Designing a nanobody against a bacterial Fis-like protein

The starting design is a 115-residue nanobody that sits against helices and a connecting loop of its target, a putative Fis-like DNA-binding protein from bacteria. All structures and changes in binding described here are computed predictions, not experimental observations.

Target: MDTIELEPVKTNYNPNPAMSDPIQNQTLRECVHRALQNYFAQLEGHPPANVYEMVLAEIEVPLLQVVLKYTKGNQSKAAILLGLSRGTLRKKIKLYNIDQY

Starting binder: EVQLVESGGGLVQAGESLRLSCAASGSTSRIYEMGWYRQPPGKQREGVAAISDNDRTWYAESVKGRFAISKANAKNTVYLQMNSLRPEDTAVYYCKVVQSLRFYWGQGTQVTVSS

Predicted complex (target, then binder):
């Protein structure tokens, strides 16, 4: 159900709450926003740390994994598909310890 | 789902030490932080100590200098060394991990410090 609240970063209003399977019916933006709301709500006095890096890694790791699988490990083709330089892609693969084999 | 197994709680006298451990298993996703919270009798749960995947640590002021957090990466295990225990440290201690923007909790282990 949606009230007349302004949901940050949401692009779509769900007019039928009975169809609210969260994963099947949500955009990536909505999923990230909800996960962050839950994360901050659960801190209970503990200061947050590494939030930017953590969120980026949660998105970038599956992105790189899927694209590298699609290109069968070809980093040059993967870089083109991602819109990254080959150097940048190689740096991210190392940073996240992405399994190429 | 990540699963957390805690051990090391018990009854001790004031001034004594305890070492808690918590092993994480099940999920292969990166663990960004491991730590300990506690819930004293009749009070809200509060953070005690945390250690990030880059080895930065945080401590609540009430335990700073007495408690030490550490981890063994190869075992996905976090430890809490609790020295100079006081009756006010009596609480259920919960292991916590942060994985995929979610908090996962152990079932808790009782620490009781008698005077």
């Amino acid at each position: 159900m949606d009230t007349i609240e302004l949901e940050p970063v949401k692009t779509n209003y769900n007019p039928n709450p009975a169809m609210s399977d969260p994963i099947q019916n949500q955009t990536l933006r909505e999923c990230v926003h909800r996960a962050l709301q839950n994360y901050f709500a659960q801190l209970e006095g503990h200061p947050p740390a590494n939030v930017y890096e953590m969120v980026l890694a949660e998105i970038e790791v599956p992105l790189l994994q899927v694209v590298l699988k699609y290109t069968k490990g070809n980093q040059s083709k993967a870089a083109i598909l991602l819109g990254l330089s080959r150097g940048t892609l190689r740096k991210k693969i190392k940073l996240y310890n992405i399994d190429q084999y | 789902e990540v699963q957390l197994v805690e051990s090391g709680g018990g009854l001790v006298q004031a001034g004594e030490s305890l070492r808690l451990s918590c092993a994480a298993s099940g999920s292969t996703s990166r663990i960004y932080e491991m730590g300990w919270y506690r819930q004293p009798p009749g009070k809200q749960r509060e953070g005690v100590a945390a250690i990030s995947d880059n080895d930065r640590t945080w401590y609540a002021e009430s335990v700073k200098g007495r408690f030490a957090i550490s981890k063994a990466n190869a075992k996905n295990t976090v430890y809490l060394q609790m020295n100079s225990l006081r009756p006010e440290d009596t609480a259920v201690y919960y292991c916590k991990v942060v994985q995929s923007l979610r908090f996962y909790w152990g079932q808790g282990t009782q620490v009781t410090v008698s005077s």

Numbering runs sequentially along each chain and follows no antibody scheme. Binder Glu33, Tyr37, Ala50 and Trp58 surround His46 in the target's loop. From CDR3, Val98, Leu101 and Phe103 cover a largely hydrophobic patch of target Tyr39, Gln42, Leu43, Met54 and Val55. Binder Arg30 and Arg45 form salt bridges with target Glu53 and Glu44, respectively. Each round modifies the running best, initially this design.

1. R30H+E33H+V98L+S100M replaces the binder's salt bridge to target Glu53, its hydrogen bonds to His46 and Glu58, and a valine lying against Tyr39 and Met54. The set is predicted to be harmful. No reliable pose emerges, so contacts cannot show which substitution is responsible.

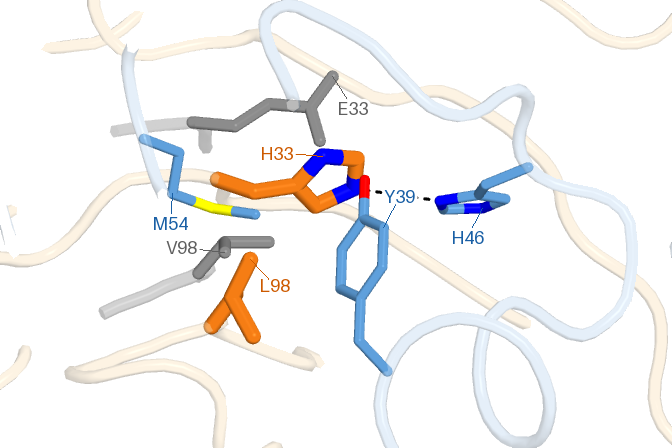
E33H+V98L near target Tyr39, His46 and Met54, with old side chains gray, new ones orange and target residues blue. Here and below, any dashes link polar atoms that lie close in one sampled model; the text goes by what most predictions agree on, which may be fewer bonds.

2. Y32S+F103R exchanges two aromatic residues, the first resting on target Met54 and the second on Tyr39, Gln42 and Leu43. The prediction is that this is harmful, and the binder's placement becomes uncertain. Losing both rings while bringing a charge to a hydrophobic patch may be the cause.

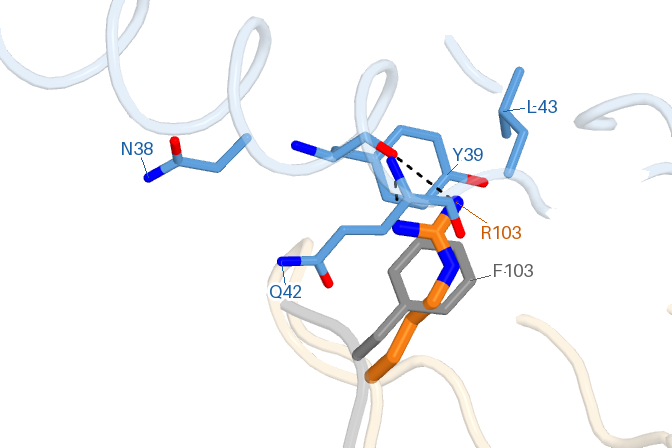
F103R beside target Tyr39, Gln42 and Leu43.

3. Y32F+N54H removes the hydroxyl from the ring on target Met54 and replaces an asparagine that grazes target Asn50. The pair is predicted to be harmless but no improvement, and is not kept. Binder Phe32 now touches target Glu53, Met54 and Ala57, and binder His54 hydrogen-bonds to that glutamate. Extra contacts need not mean better predicted binding.

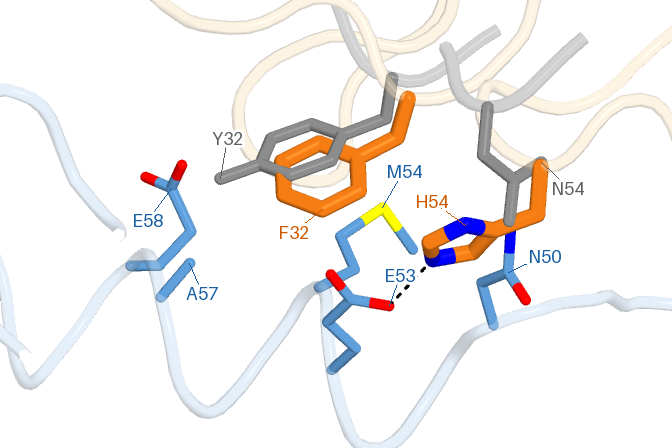
Y32F+N54H with target Asn50, Glu53, Met54 and Ala57.

4. S29Y+Y32F+D53S+R56D changes the same ring, an aspartate brushing target Asn50, and binder positions 29 and 56, which lack stable partners. The computed effect is neutral, so the starting design stays. Binder Phe32 meets target Glu53 and Met54, while the other new side chains make no lasting contact, probably explaining their tolerance.

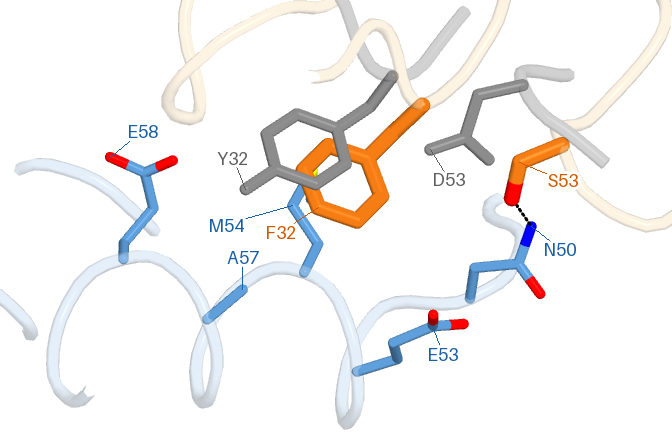
Y32F+D53S near target Asn50, Glu53 and Met54.

5. R56T+W58Y alters the unengaged arginine and the tryptophan lying against target His46 and Pro47. This is predicted to be harmless, with no gain to carry forward. Binder Tyr58 keeps both contacts, suggesting that a smaller aromatic ring can do the same job.

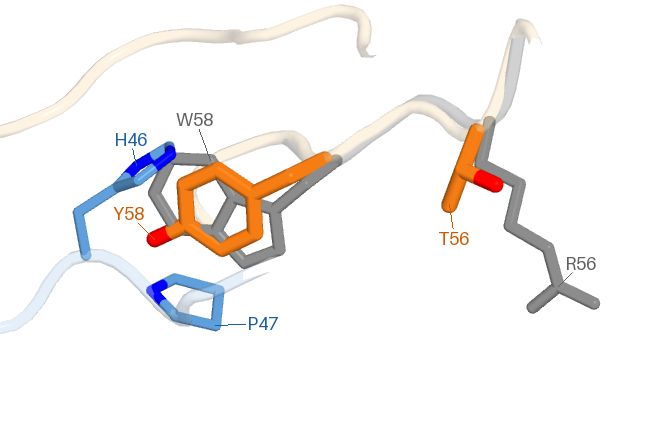
R56T+W58Y by target His46 and Pro47, with the old binder laid onto the new pose.

6. Y32N+F103H revisits the rings on target Met54 and on Tyr39, Gln42 and Leu43. Predicted to be helpful, the pair enters the running best. Both new residues retain those contacts, and binder His103 adds a hydrogen bond to the backbone of target Tyr39. Elsewhere, binder Trp105 reaches target Glu44 and binder Arg30 loses its salt bridge. A ring that both packs and hydrogen-bonds plausibly suits this site, though neither substitution is tested alone.

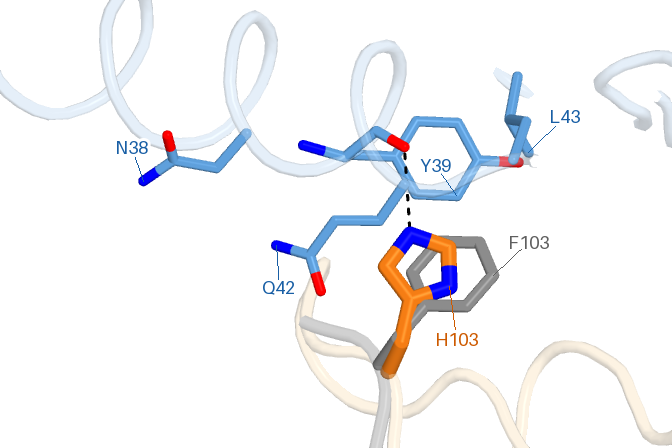
F103H beside target Tyr39, Gln42 and Leu43.

7. R30T+N32L+A50S+N54Y changes the now unpaired arginine, the residues against target Met54 and His46, and an asparagine now hydrogen-bonded to target Asn50. The combination is predicted to be very harmful. Without a dependable pose, the cause remains unresolved.

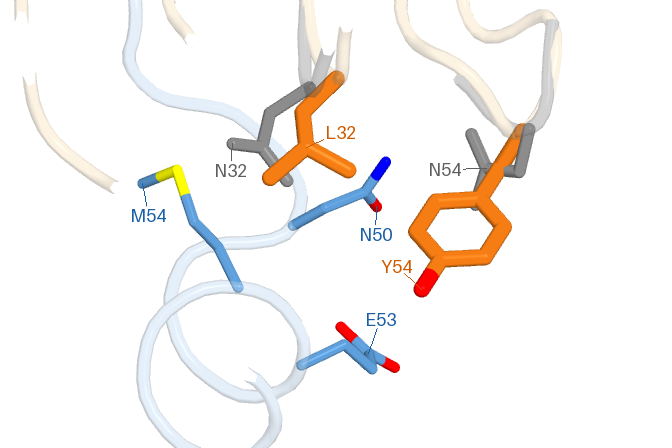
N32L+N54Y near target Asn50, Glu53 and Met54, with the variant laid onto the earlier design's pose.

8. R30K+A50S+S100A+L101F alters that arginine, the alanine on target His46, the serine bonded to Glu58, and the leucine on Ala35, Tyr39 and Met54. The modelled result is harmful. Binder Ser50 still touches target His46, and binder Phe101 spreads over target Ala35, Leu36, Met54, Val55 and Glu58 but leaves Tyr39. Binder Ala100 touches the glutamate but has no hydroxyl to bond with it, which may contribute.

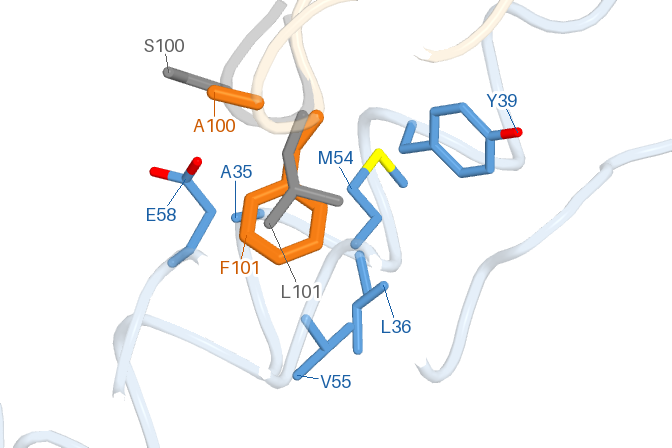
S100A+L101F among target Ala35, Tyr39, Met54 and Glu58.

9. S52A+D53N+S100A+H103N replaces side chains that hydrogen-bond to target Asn50, Glu58 and the Tyr39 backbone, plus an aspartate skimming Asn50. Together they are predicted to be harmful, and no trustworthy pose results. Disturbing several polar contacts at once is a possible reason.

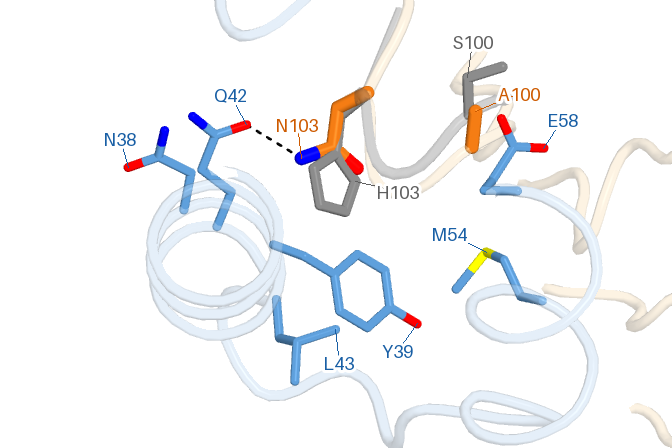
S100A+H103N near target Tyr39, Gln42, Leu43 and Glu58.

10. S29F+E33Q+D55G+R56T changes unengaged binder positions 29 and 55, a glutamate now only grazing target Tyr39 and Pro47, and an arginine now bonded to target Asn50. This set is predicted to be very helpful and becomes the running best. Binder Gln33 hydrogen-bonds to the backbone of target Pro47 and binder Phe29 meets target Tyr96, while Gly55 and Thr56 of the binder have no steady partners. Binder Arg30 also settles on target Ala57 and Tyr96, and binder Asn32 bonds to the backbone of target Ala49. Unlike glutamate, glutamine can donate a hydrogen bond to a carbonyl; that and the new packing probably contribute, but the credit belongs to the group.

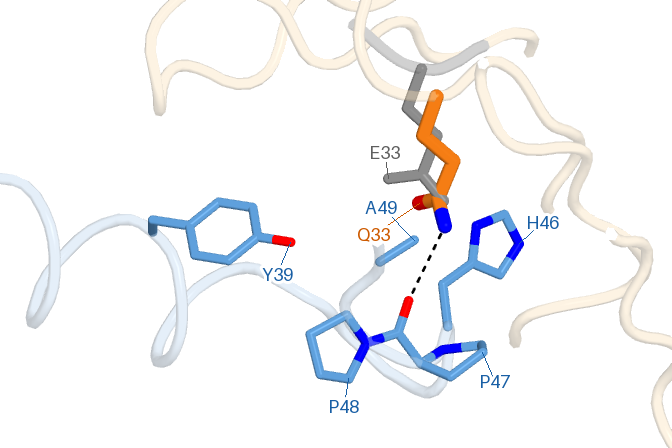
E33Q beside target His46, Pro47 and Ala49.

11. T28I+N54D replaces a threonine with no lasting contact and an asparagine at the fringe of target Asn50. The computed effect is helpful, and both substitutions are carried forward. Neither gains a contact, so the benefit has no direct explanation. Nearby, binder Phe29 gains target Glu58, while binder Arg30 leaves Ala57.

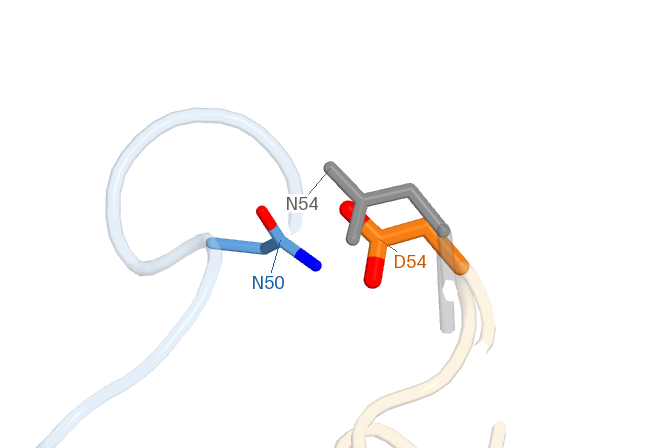
N54D next to target Asn50.

12. N32Y+Q33E+D53N+H103F restores three starting residues in place of those bonded to the target backbone at Ala49, Pro47 and Tyr39. It also neutralizes binder Asp53, which bonds to target Asn50 close to the like-charged Glu53. The outcome is predicted to be very harmful. Binder Tyr32 and Phe103 still pack, and binder Glu33 and Asn53 bond to target His46 and Asn50. However, those backbone bonds disappear, as do some neighboring contacts, which likely accounts for the drop.

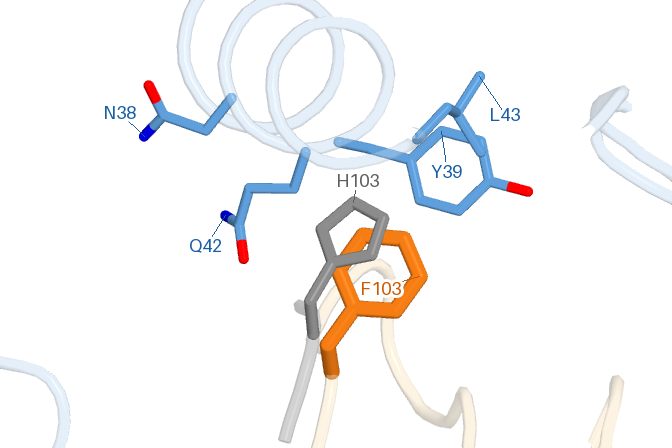
H103F beside target Tyr39, Gln42 and Leu43.

13. W58E+S100K puts charges in place of the ring on target His46 and Pro47 and the serine bonded to target Glu58. In the prediction, this is very harmful. The new glutamate touches only Pro47, and the lysine lies against target Glu58 without forming a salt bridge. Lost aromatic packing and the missing hydrogen bond are both plausible causes.

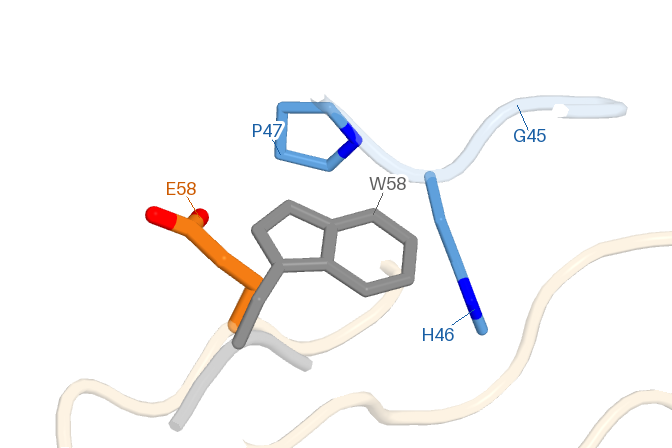
W58E by target Gly45, His46 and Pro47.

14. N32V+L101T changes the asparagine on target Ala49 and Met54 and the leucine now spanning target Ala35, Leu36, Tyr39, Met54 and Val55. A very harmful effect is predicted. Binder Val32 touches target Asn50 and Met54 but lacks the backbone bond, and binder Thr101 reaches only Ala35 and Met54. Threonine is probably too short and polar for this patch.

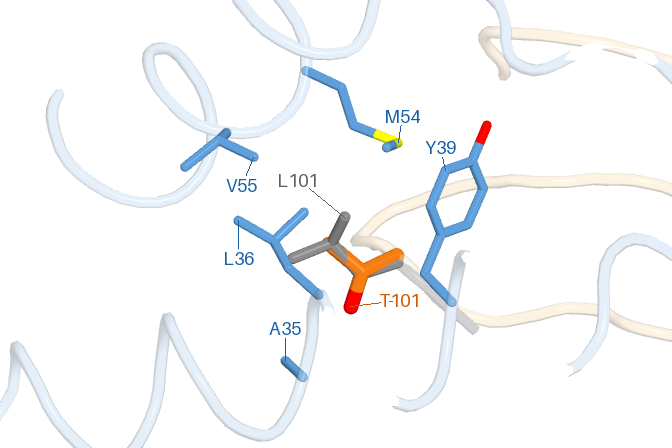
L101T among target Ala35, Leu36, Tyr39, Met54 and Val55.

15. G35S+L101R replaces the same leucine and a glycine lightly touching target His46. This pair is also predicted to be very harmful, with no convincing pose. Arginine may be hard to bury in the hydrophobic patch, and serine could crowd the histidine.

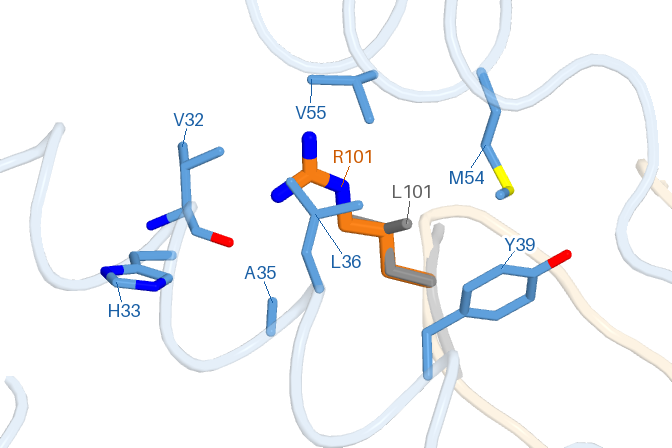
L101R near target Ala35, Leu36, Tyr39 and Met54, with the variant laid onto the earlier design's pose.

16. F29Y+D53E adds a hydroxyl to the ring on target Glu58 and Val61 and lengthens the aspartate bonded to target Asn50. These conservative substitutions are predicted to be harmful. The tyrosine finds no stable contact, the new glutamate only brushes Asn50, and binder Arg30 leaves target Tyr96. The fit here may be sensitive to small additions of bulk.

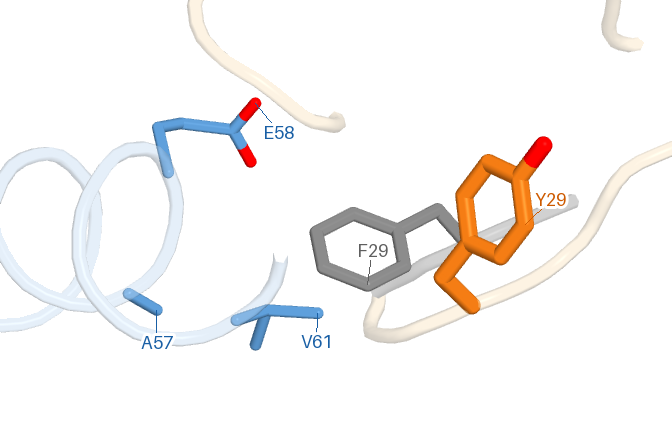
F29Y near target Ala57, Glu58 and Val61.

17. F29Y+R30K+D53E+S100V repeats that pair and also replaces the arginine on target Tyr96 and the serine bonded to target Glu58. Now the computed result is very harmful. The pose is uncertain, but comparison with the previous round suggests that one or both added substitutions carry a further cost.

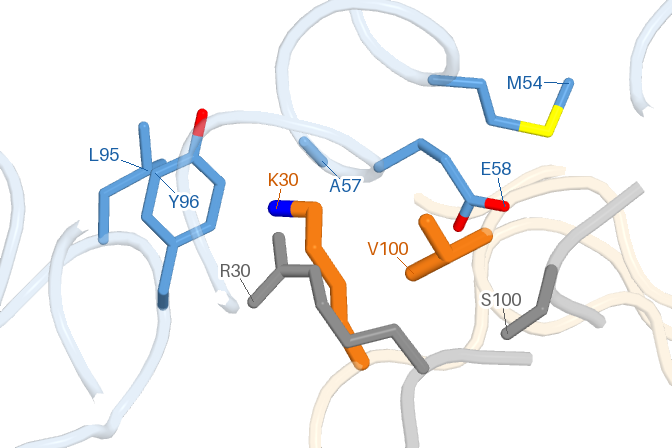
R30K+S100V with target Met54, Glu58 and Tyr96.

18. D53N+H103V changes the aspartate near target Asn50 and Glu53 and the histidine on target Tyr39, Gln42 and Leu43. The pair is predicted to be harmful. Binder Asn53 bonds to both Asn50 and Glu53, and binder Arg30 regains its salt bridge. Yet binder Val103 loses target Leu43 and the Tyr39 backbone bond, and binder Trp105 leaves target Glu44. These losses seem to outweigh the polar gains.

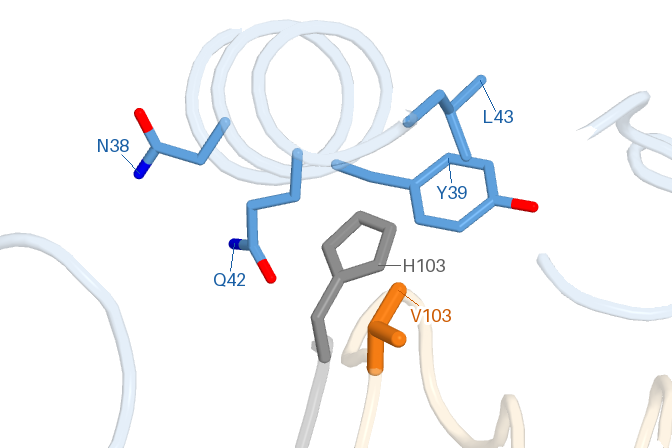
H103V beside target Tyr39, Gln42 and Leu43.

The overall best is the design from round 11, which carries T28I+S29F+Y32N+E33Q+N54D+D55G+R56T+F103H and is predicted to bind far better than the start.

Final binder: EVQLVESGGGLVQAGESLRLSCAASGSIFRINQMGWYRQPPGKQREGVAAISDDGTTWYAESVKGRFAISKANAKNTVYLQMNSLRPEDTAVYYCKVVQSLRHYWGQGTQVTVSS

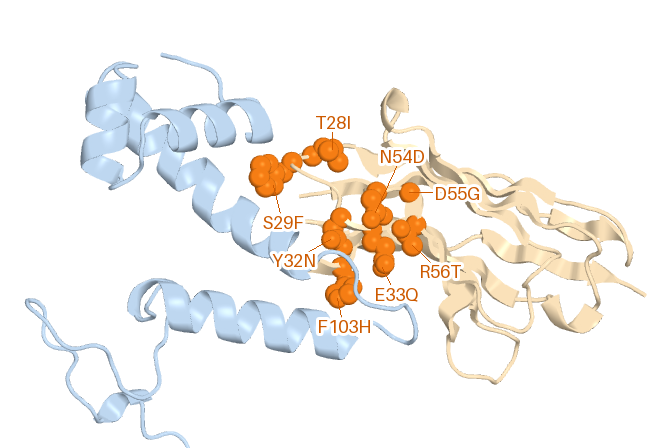
The final complex, with the target pale blue, the binder pale orange and side chains that differ from the start as orange spheres.

Against this target, the predictions favor hydrogen bonds to exposed backbone alongside hydrophobic packing, although every lesson rests on grouped substitutions. Binder Asn32, Gln33 and His103 supply those bonds, reaching target Ala49, Pro47 and Tyr39. For packing, they favor leucine at binder position 101 beside Val98, phenylalanine at 29, and an aromatic ring at 58. A small hydroxyl side chain at binder position 100 appears to suit target Glu58. The binder's Tyr37 and Arg45, never varied, hold the target's loop.

The predictions disfavor combinations that put charges at binder positions 58, 101 or 103, change the size of Leu101, replace Ser100, or give up the bonds to the target's backbone. Extra contacts with target Glu53 bring no predicted net gain in the variants that make them.